# Side-chain changes in a nanobody against a DUF4325 protein

The target, a DUF4325 domain-containing protein from Bacteroidota: MNTIQIKAHVGGTSTNDEGCTLKYLLFPYFRDNVPVMVSFKGTTPMSSSFFNSSFGELIDEFGYDTFKSVVLPRDITASHLNLIKMYIKMHQQNETA

The starting binder, a 112-residue nanobody (VHH): EVQLVESGGGLVQAGGSLRLSCVASGITSSRNAMAWYRQPPGNERDWVATIVRDETDYADSVKGRFTVSRDNAKNTLYLQMNSLEPEDTATYYCWDIKNDIWGQGTLVTVSS

Predicted starting complex, target first:
Amino acid sequence: MNTIQIKAHVGGTSTNDEGCTLKYLLFPYFRDNVPVMVSFKGTTPMSSSFFNSSFGELIDEFGYDTFKSVVLPRDITASHLNLIKMYIKMHQQNETA
Amino acid sequence: EVQLVESGGGLVQAGGSLRLSCVASGITSSRNAMAWYRQPPGNERDWVATIVRDETDYADSVKGRFTVSRDNAKNTLYLQMNSLEPEDTATYYCWDIKNDIWGQGTLVTVSS
Repeated sequence: MNTIQIKAHVGGTSTNDEGCTLKYLLFPYFRDNVPVMVSFKGTTPMSSSFFNSSFGELIDEFGYDTFKSVVLPRDITASHLNLIKMYIKMHQQNETA
Repeated sequence: EVQLVESGGGLVQAGGSLRLSCVASGITSSRNAMAWYRQPPGNERDWVATIVRDETDYADSVKGRFTVSRDNAKNTLYLQMNSLEPEDTATYYCWDIKNDIWGQGTLVTVSS
């Protein structure tokens, strides 16, 4: 199983541009519905901008069920996971179509 | 609804071994990604290991000492912990990633 280390590819987890980089890296795994480990080692809690441009856009395109099957988090605290879950909940509440 | 129950925690001397169990009830899949987390006293709950299908991955601090396995017939996830160190003292939790369900935890205390 492949692992994507977020900090190997982005300077931080706070901007739309950094989020877009992660989206690009994850896109083939979502397209093919193939699980990938995503390492949060060395990251700070992600911003809503980073989330929206990465996981948010992938969820919009491929759906939440695909997101749950593909993105397997590692090196992440439960508190950071809860923040991501909060972003997902807010994202889905704003998703009227 | 899926429920997870951990067991097998206890007091062990440094260098010893324990095997933790996480029994799932309800509708589960043997292909679901499952993880072990641990919460040391006074610290955040942090990642230990993940299993998806037959593939496993481990935090650097436990690699080579801990092994995740599962018994699909018993709907049970295992964490074999060898060469235990006092720093491994924590409450250990299992997590069904897809269903977002956590167990209640089992306490492991490693004495020096």

Residues are numbered sequentially along each chain, without an antibody numbering scheme. All structures, and every judgement of how a change affected binding, were computed rather than measured.

The site centred on the target's V71–R74 strand and the loop and helix that follow it, with M1, M37 and K41 nearby. The binder's framework covered much of it: Y37, E44, R45 and W47 met the target between R74 and L81, and D60 paired with target K41.

Among the binding loops, CDR1 set A33 against target L72, CDR2 reached target M1, M37, L72 and R74, and CDR3 met target P73, L81 and K85. Each mutant was made from the best design so far, called the working design, and compared with it.

## D100->W

The D100->W mutant showed a large loss of predicted affinity. In CDR3, D100 had rested against target K85 and formed a salt bridge with it. Tryptophan gave up that charge pair, made a backbone hydrogen bond to K85 and spread across a patch including target F67, P73, L81 and I84.

The binder shifted, gaining some contacts elsewhere, but its A33 left target L72 and its Y37 left I76 and L81. The ring probably found room only by disturbing the existing fit.

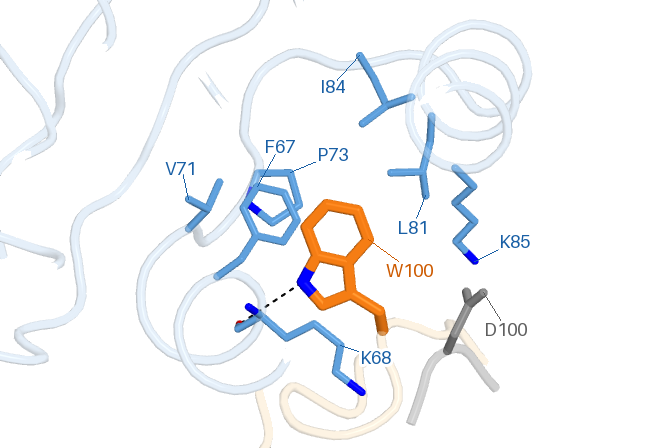
D100->W beside target F67, K68, P73, L81, I84 and K85, with the old side chain gray, the new one orange and target residues blue. Here and below, any dashes link polar atoms that lie close in one sampled model; only those that persist from model to model count as bonds in the text.

## V52->L

Incorporating V52->L was predicted to boost affinity. Valine at this CDR2 position had touched target M1 and L72, whereas leucine lay against M1 and P35. Its extra reach probably suited this nonpolar patch. The change entered the working design.

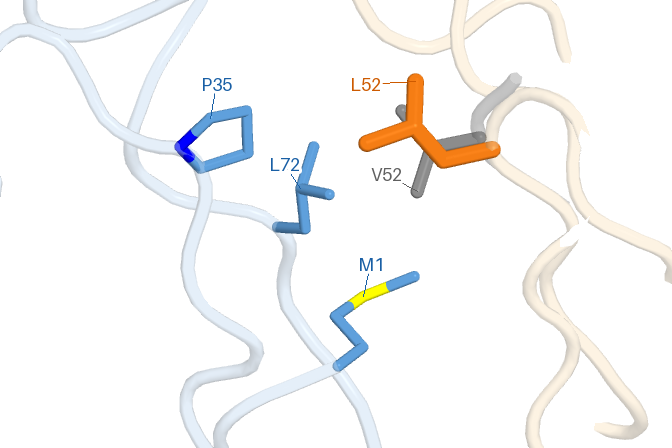
V52->L with target M1, P35 and L72.

## D57->G

With D57->G introduced, we saw tighter modelled binding. The CDR2 aspartate had formed a salt bridge with target R74, while glycine only grazed M37 and R74, so the contacts did not explain the gain. Glycine may have eased backbone strain or avoided the cost of stripping water from a polar group. This change was also kept.

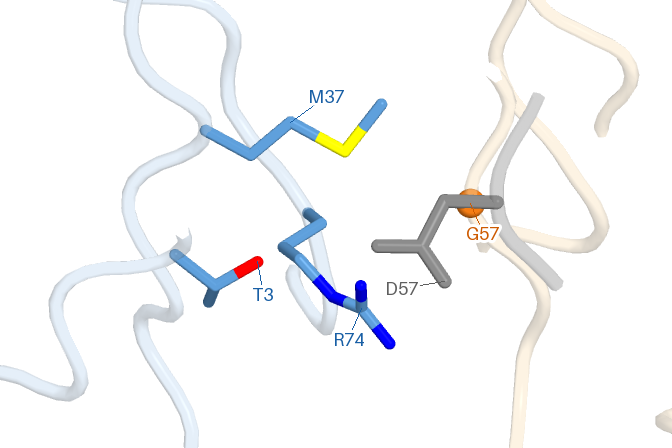
D57->G with target T3, M37 and R74.

## T56->I

T56->I seemed to leave predicted affinity intact. Both side chains merely brushed target M37 from CDR2, so the added hydrophobic surface apparently had little to cover. The working design kept T56.

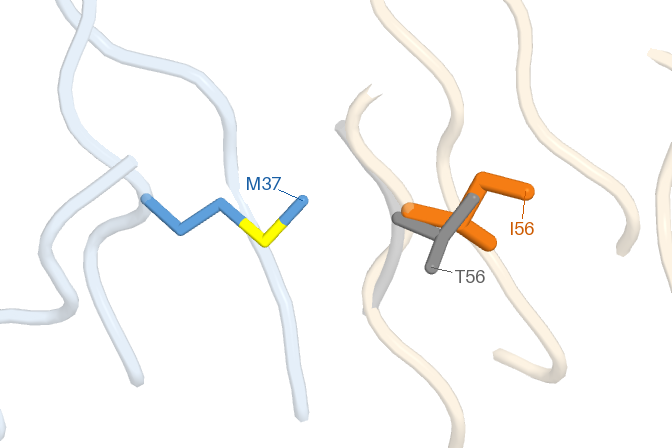
T56->I beside target M37.

## D100->Y

The takeaway for D100->Y was that computed binding deteriorated sharply. Tyrosine removed the charge that paired with target K85, and the mutant could not be placed reliably on the target. Both aromatic replacements had now fared badly, suggesting that a compact acid suited this spot.

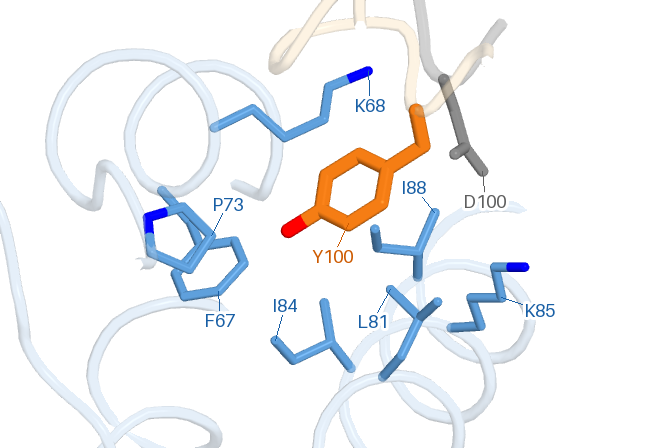
D100->Y with target F67, K68, P73, L81, I84, K85 and I88.

## G57->N

By the model's reckoning, G57->N gave a weaker binder than the working design. Asparagine settled against target M37 and binder D100 gained packing with target K85, but binder A33 lost target L72. Glycine had outperformed both aspartate and asparagine, which suggested that space or flexibility mattered more here than a direct contact.

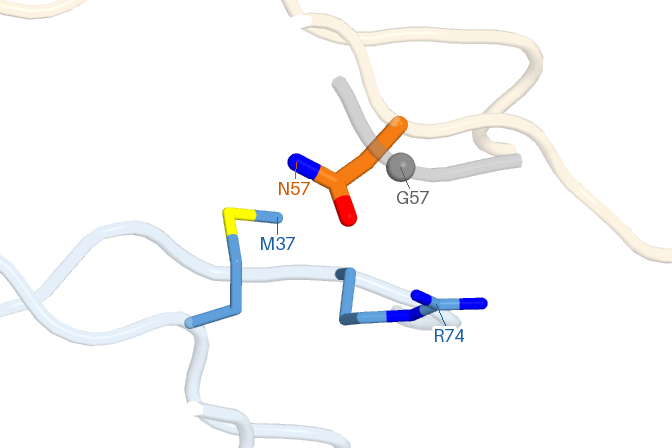
G57->N with target M37 and R74.

## L52->N

The L52->N mutant came out about level in predicted affinity. In the working design, leucine by now touched target L72 as well as M1 and P35. Asparagine held only L72, while binder D100 gained packing against target K85. Asparagine is polar but shaped much like leucine, so shape may have counted for more than hydrophobicity. L52 stayed.

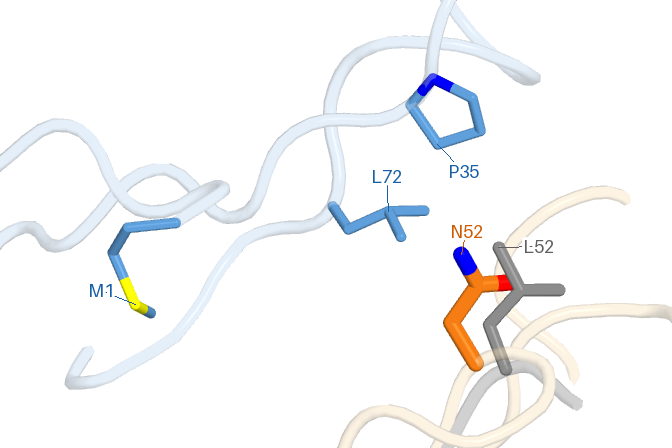
L52->N with target M1, P35 and L72.

## A33->L

Incorporating A33->L was predicted to reduce affinity greatly. The alanine's methyl group had sat directly against target L72, and with leucine no dependable binding arrangement emerged. There was probably too little room between CDR1 and the target strand for three more carbons.

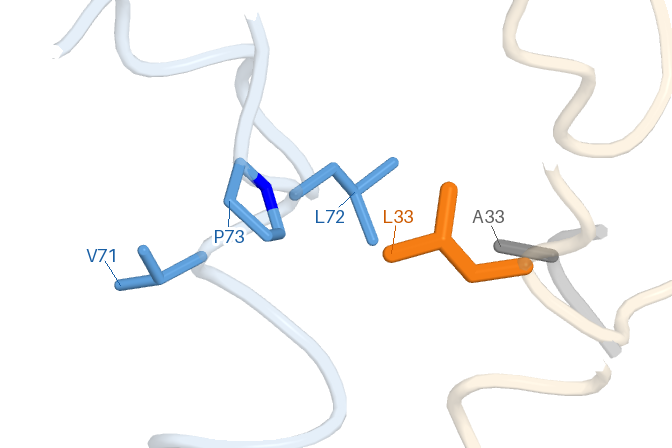
A33->L laid onto the earlier design's pose, with target V71, L72 and P73.

## L52->I

Introducing L52->I led to much looser modelled binding. Leucine had spanned target M1, P35 and L72, but its isomer left the binder's placement uncertain. Isoleucine, like valine, branches right next to the backbone, whereas leucine and asparagine branch one carbon farther out. A preference for the later branch would fit all four, though it would not explain the size of this loss.

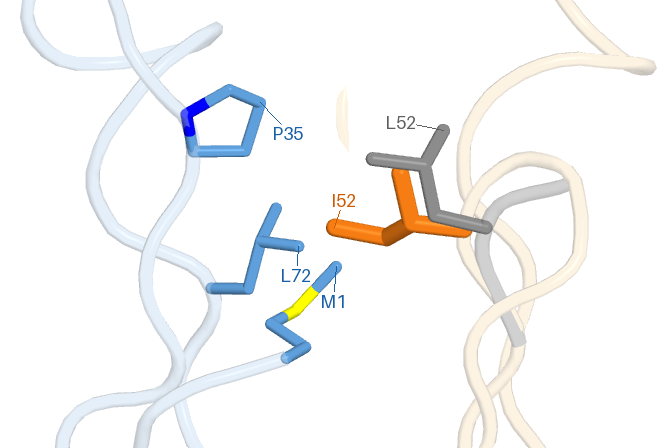
L52->I laid onto the earlier design's pose, with target M1, P35 and L72.

## E55->R

E55->R appeared to diminish predicted affinity severely. The CDR2 glutamate had lain along target M1 and hydrogen-bonded to its backbone. With arginine, the complex could not be modelled with confidence. A long, positive side chain may have been a poor neighbour for the target's amino terminus, which can itself carry positive charge.

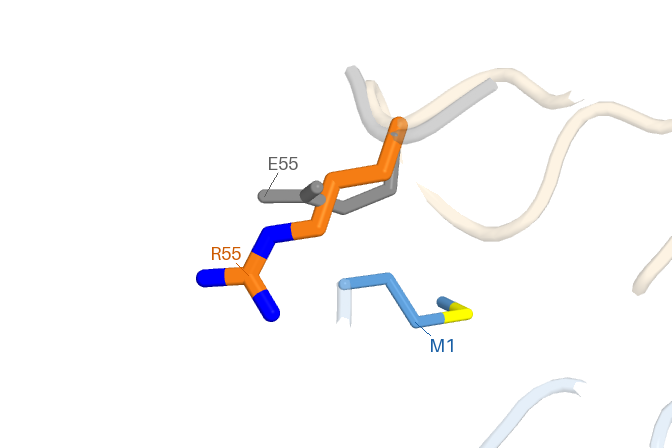
E55->R laid onto the earlier design's pose, beside target M1.

## I97->D

For I97->D, the upshot was far poorer computed binding. In CDR3, isoleucine had only skimmed target P73, while aspartate gained a salt bridge and a backbone hydrogen bond with target K68.

However, the binder moved: its A33 lost target L72, its W95 lost P73, and its Y37 lost the hydrogen bond to the I76 backbone. The new charge pair apparently did not repay the disrupted packing.

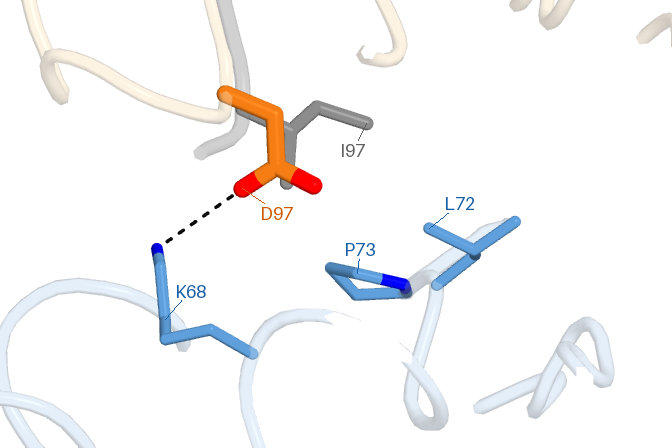
I97->D with target K68, L72 and P73.

## E55->G

The model rated the E55->G mutant a far weaker binder than the working design. Glycine removed the side chain that had engaged target M1, and no trustworthy placement was found. Since no positive charge had been added, repulsion could not account for both losses at this position. Lost contact or a floppier CDR2 may have been responsible here.

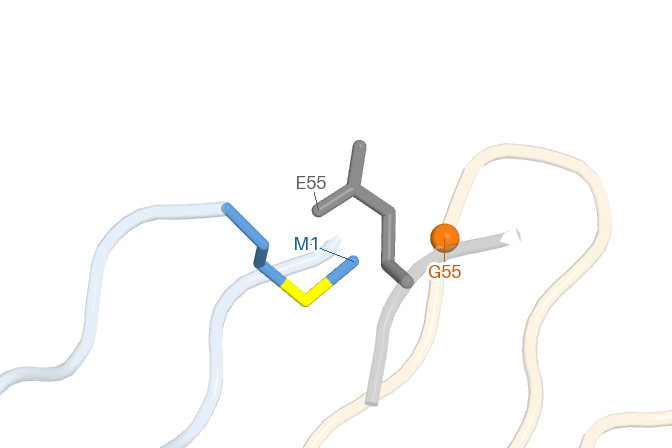
E55->G beside target M1.

## I97->T

The I97->T mutant gave roughly unchanged predicted affinity. Isoleucine's faint touch on target P73 disappeared, and threonine found no lasting partner.

Elsewhere, binder Y37 traded its hydrogen bond to target I76 for packing, and binder W47 gained a backbone-to-backbone hydrogen bond with I76. Binder D100 gained packing against target K85, while binder D46 lost contact with target T77. These adjustments seemed to balance, and I97 stayed.

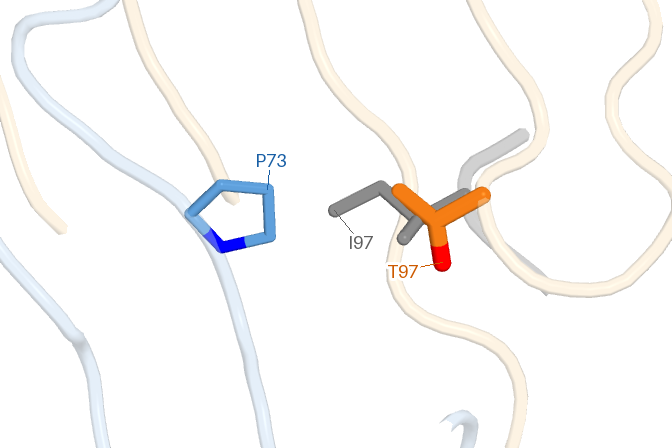
I97->T beside target P73.

## T50->W

Incorporating T50->W was expected to cut affinity steeply. This CDR2 threonine had fitted against target M37, and tryptophan left the binder without a convincing position. The large ring probably overfilled the space facing the target's strands.

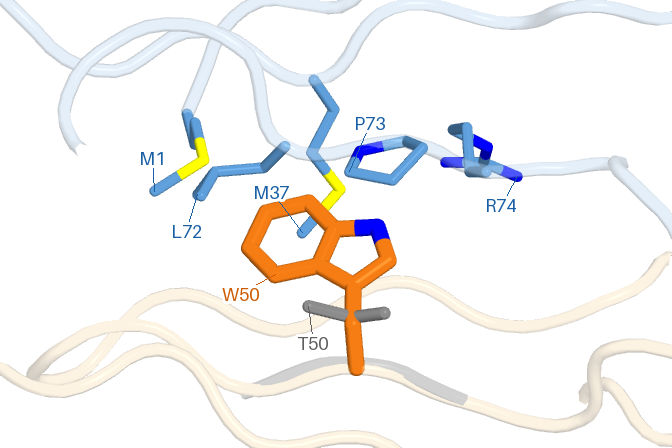
T50->W laid onto the earlier design's pose, with target M1, M37, L72, P73 and R74.

## A33->Y

With A33->Y in place, we saw much looser predicted binding. Where alanine had nestled against target L72, tyrosine yielded no reliable complex. An aliphatic and an aromatic replacement had now behaved alike, pointing to size as the likely limit.

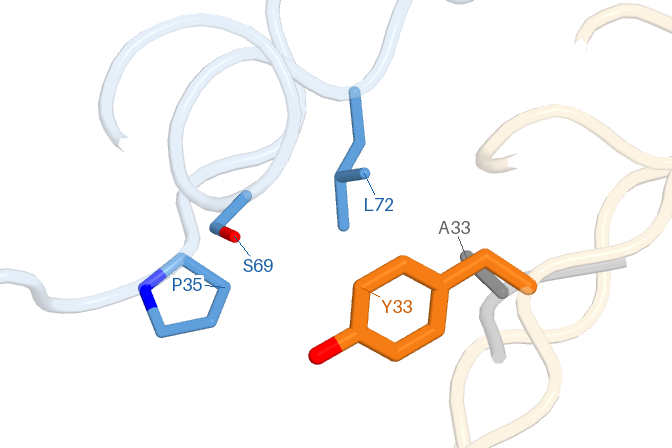
A33->Y with target P35, S69 and L72.

## I97->N

I97->N seemed to enhance modelled affinity. In place of isoleucine's glancing contact with target P73, asparagine hydrogen-bonded to both the backbone and side chain of target K68, with its own backbone taking part.

Binder Y37, D46, W47 and D100 adjusted just as they had with threonine, which brought no gain, so the K68 bonds were the likelier cause. Unlike aspartate, the neutral amide engaged K68 while preserving the binder's packing against target L72 and P73. The change joined the working design.

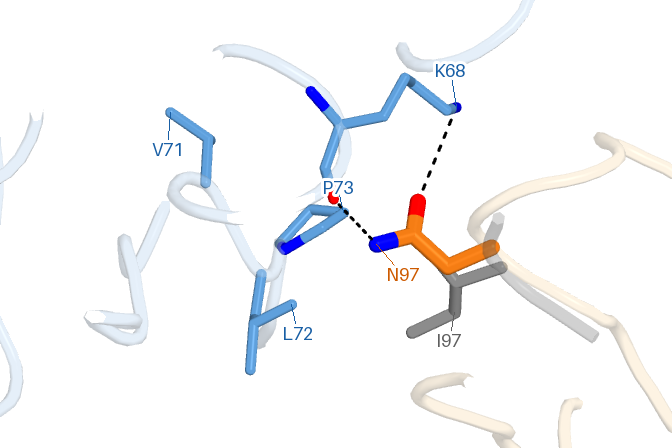
I97->N with target K68, V71, L72 and P73.

## A59->G

The takeaway for A59->G was that predicted binding held steady. This CDR2 alanine had scarcely reached target D75, and glycine made no consistent contact. The methyl group apparently contributed little, and the change was not kept.

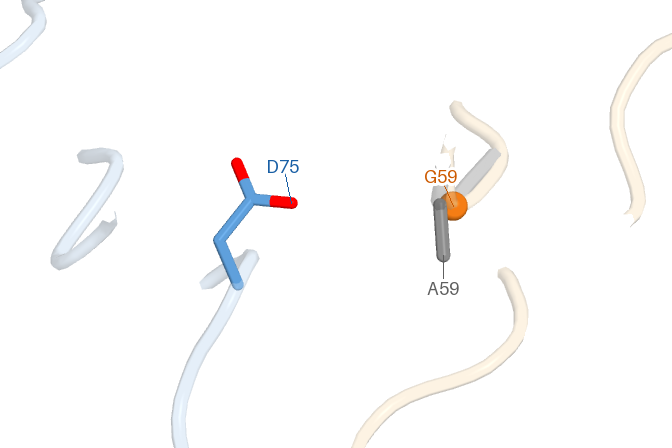
A59->G beside target D75.

## E55->S

By the model's estimate, the E55->S mutant bound about as well as the working design. Serine stayed against target M1 but lost the hydrogen bond to its backbone. Read alongside glycine and arginine, this suggested that neither that bond nor a negative charge was essential, provided a suitable side chain still met M1. E55 was retained.

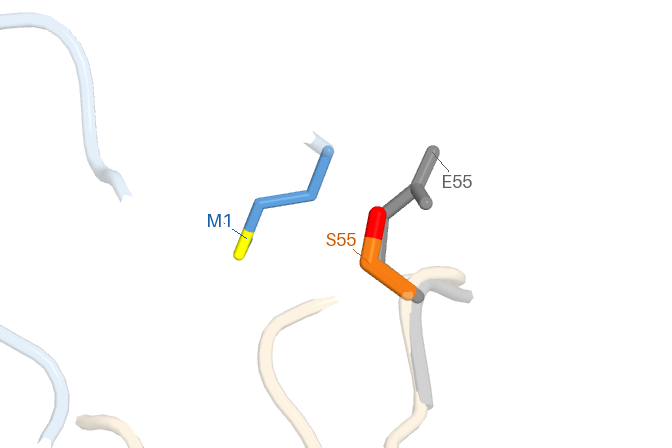
E55->S beside target M1.

## The final design: V52->L, D57->G and I97->N

The best design carried these three changes. It was predicted to bind far better than the starting nanobody, with a confidently modelled interface.

Its sequence: EVQLVESGGGLVQAGGSLRLSCVASGITSSRNAMAWYRQPPGNERDWVATILRDETGYADSVKGRFTVSRDNAKNTLYLQMNSLEPEDTATYYCWDNKNDIWGQGTLVTVSS

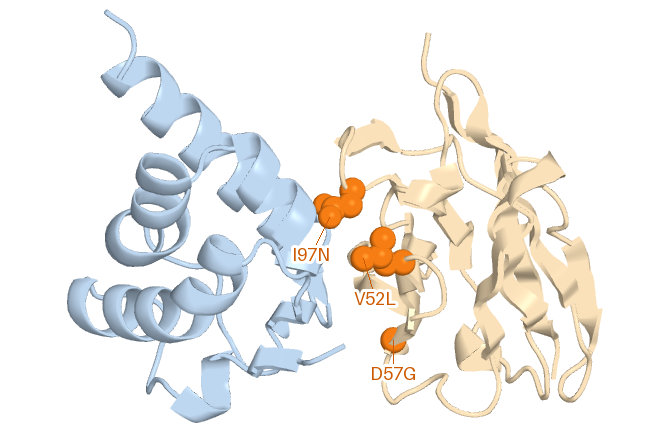
The whole final complex, with the target pale blue, the binder pale orange and the changes V52->L, D57->G and I97->N as orange spheres.

## What this target wants from a binder

The predictions favored preserving the fit along the target from L72 to L81. Binder Y37, E44, R45, W47, W95 and W102 carried much of that contact, with Y58 bonding to target R74 and D60 pairing with target K41, although none of these positions was varied.

In CDR3, the predictions favored compact polar partners for the target's lysines: a neutral amide at binder position 97 for K68, and aspartate at 100 for K85. Facing target L72 and M37, they preferred small binder residues, namely alanine at 33, threonine at 50 and glycine at 57. Leucine or asparagine suited binder position 52, and glutamate or serine suited 55, while 56 and 59 tolerated the changes tried.

The choices to avoid, by these predictions, were bulk at 33 or 50, aromatic rings at 100, branching next to the backbone at 52, arginine or glycine at 55, aspartate or asparagine at 57, and aspartate at 97. New contacts, even a salt bridge, did not pay when they came with a shift of the whole binder.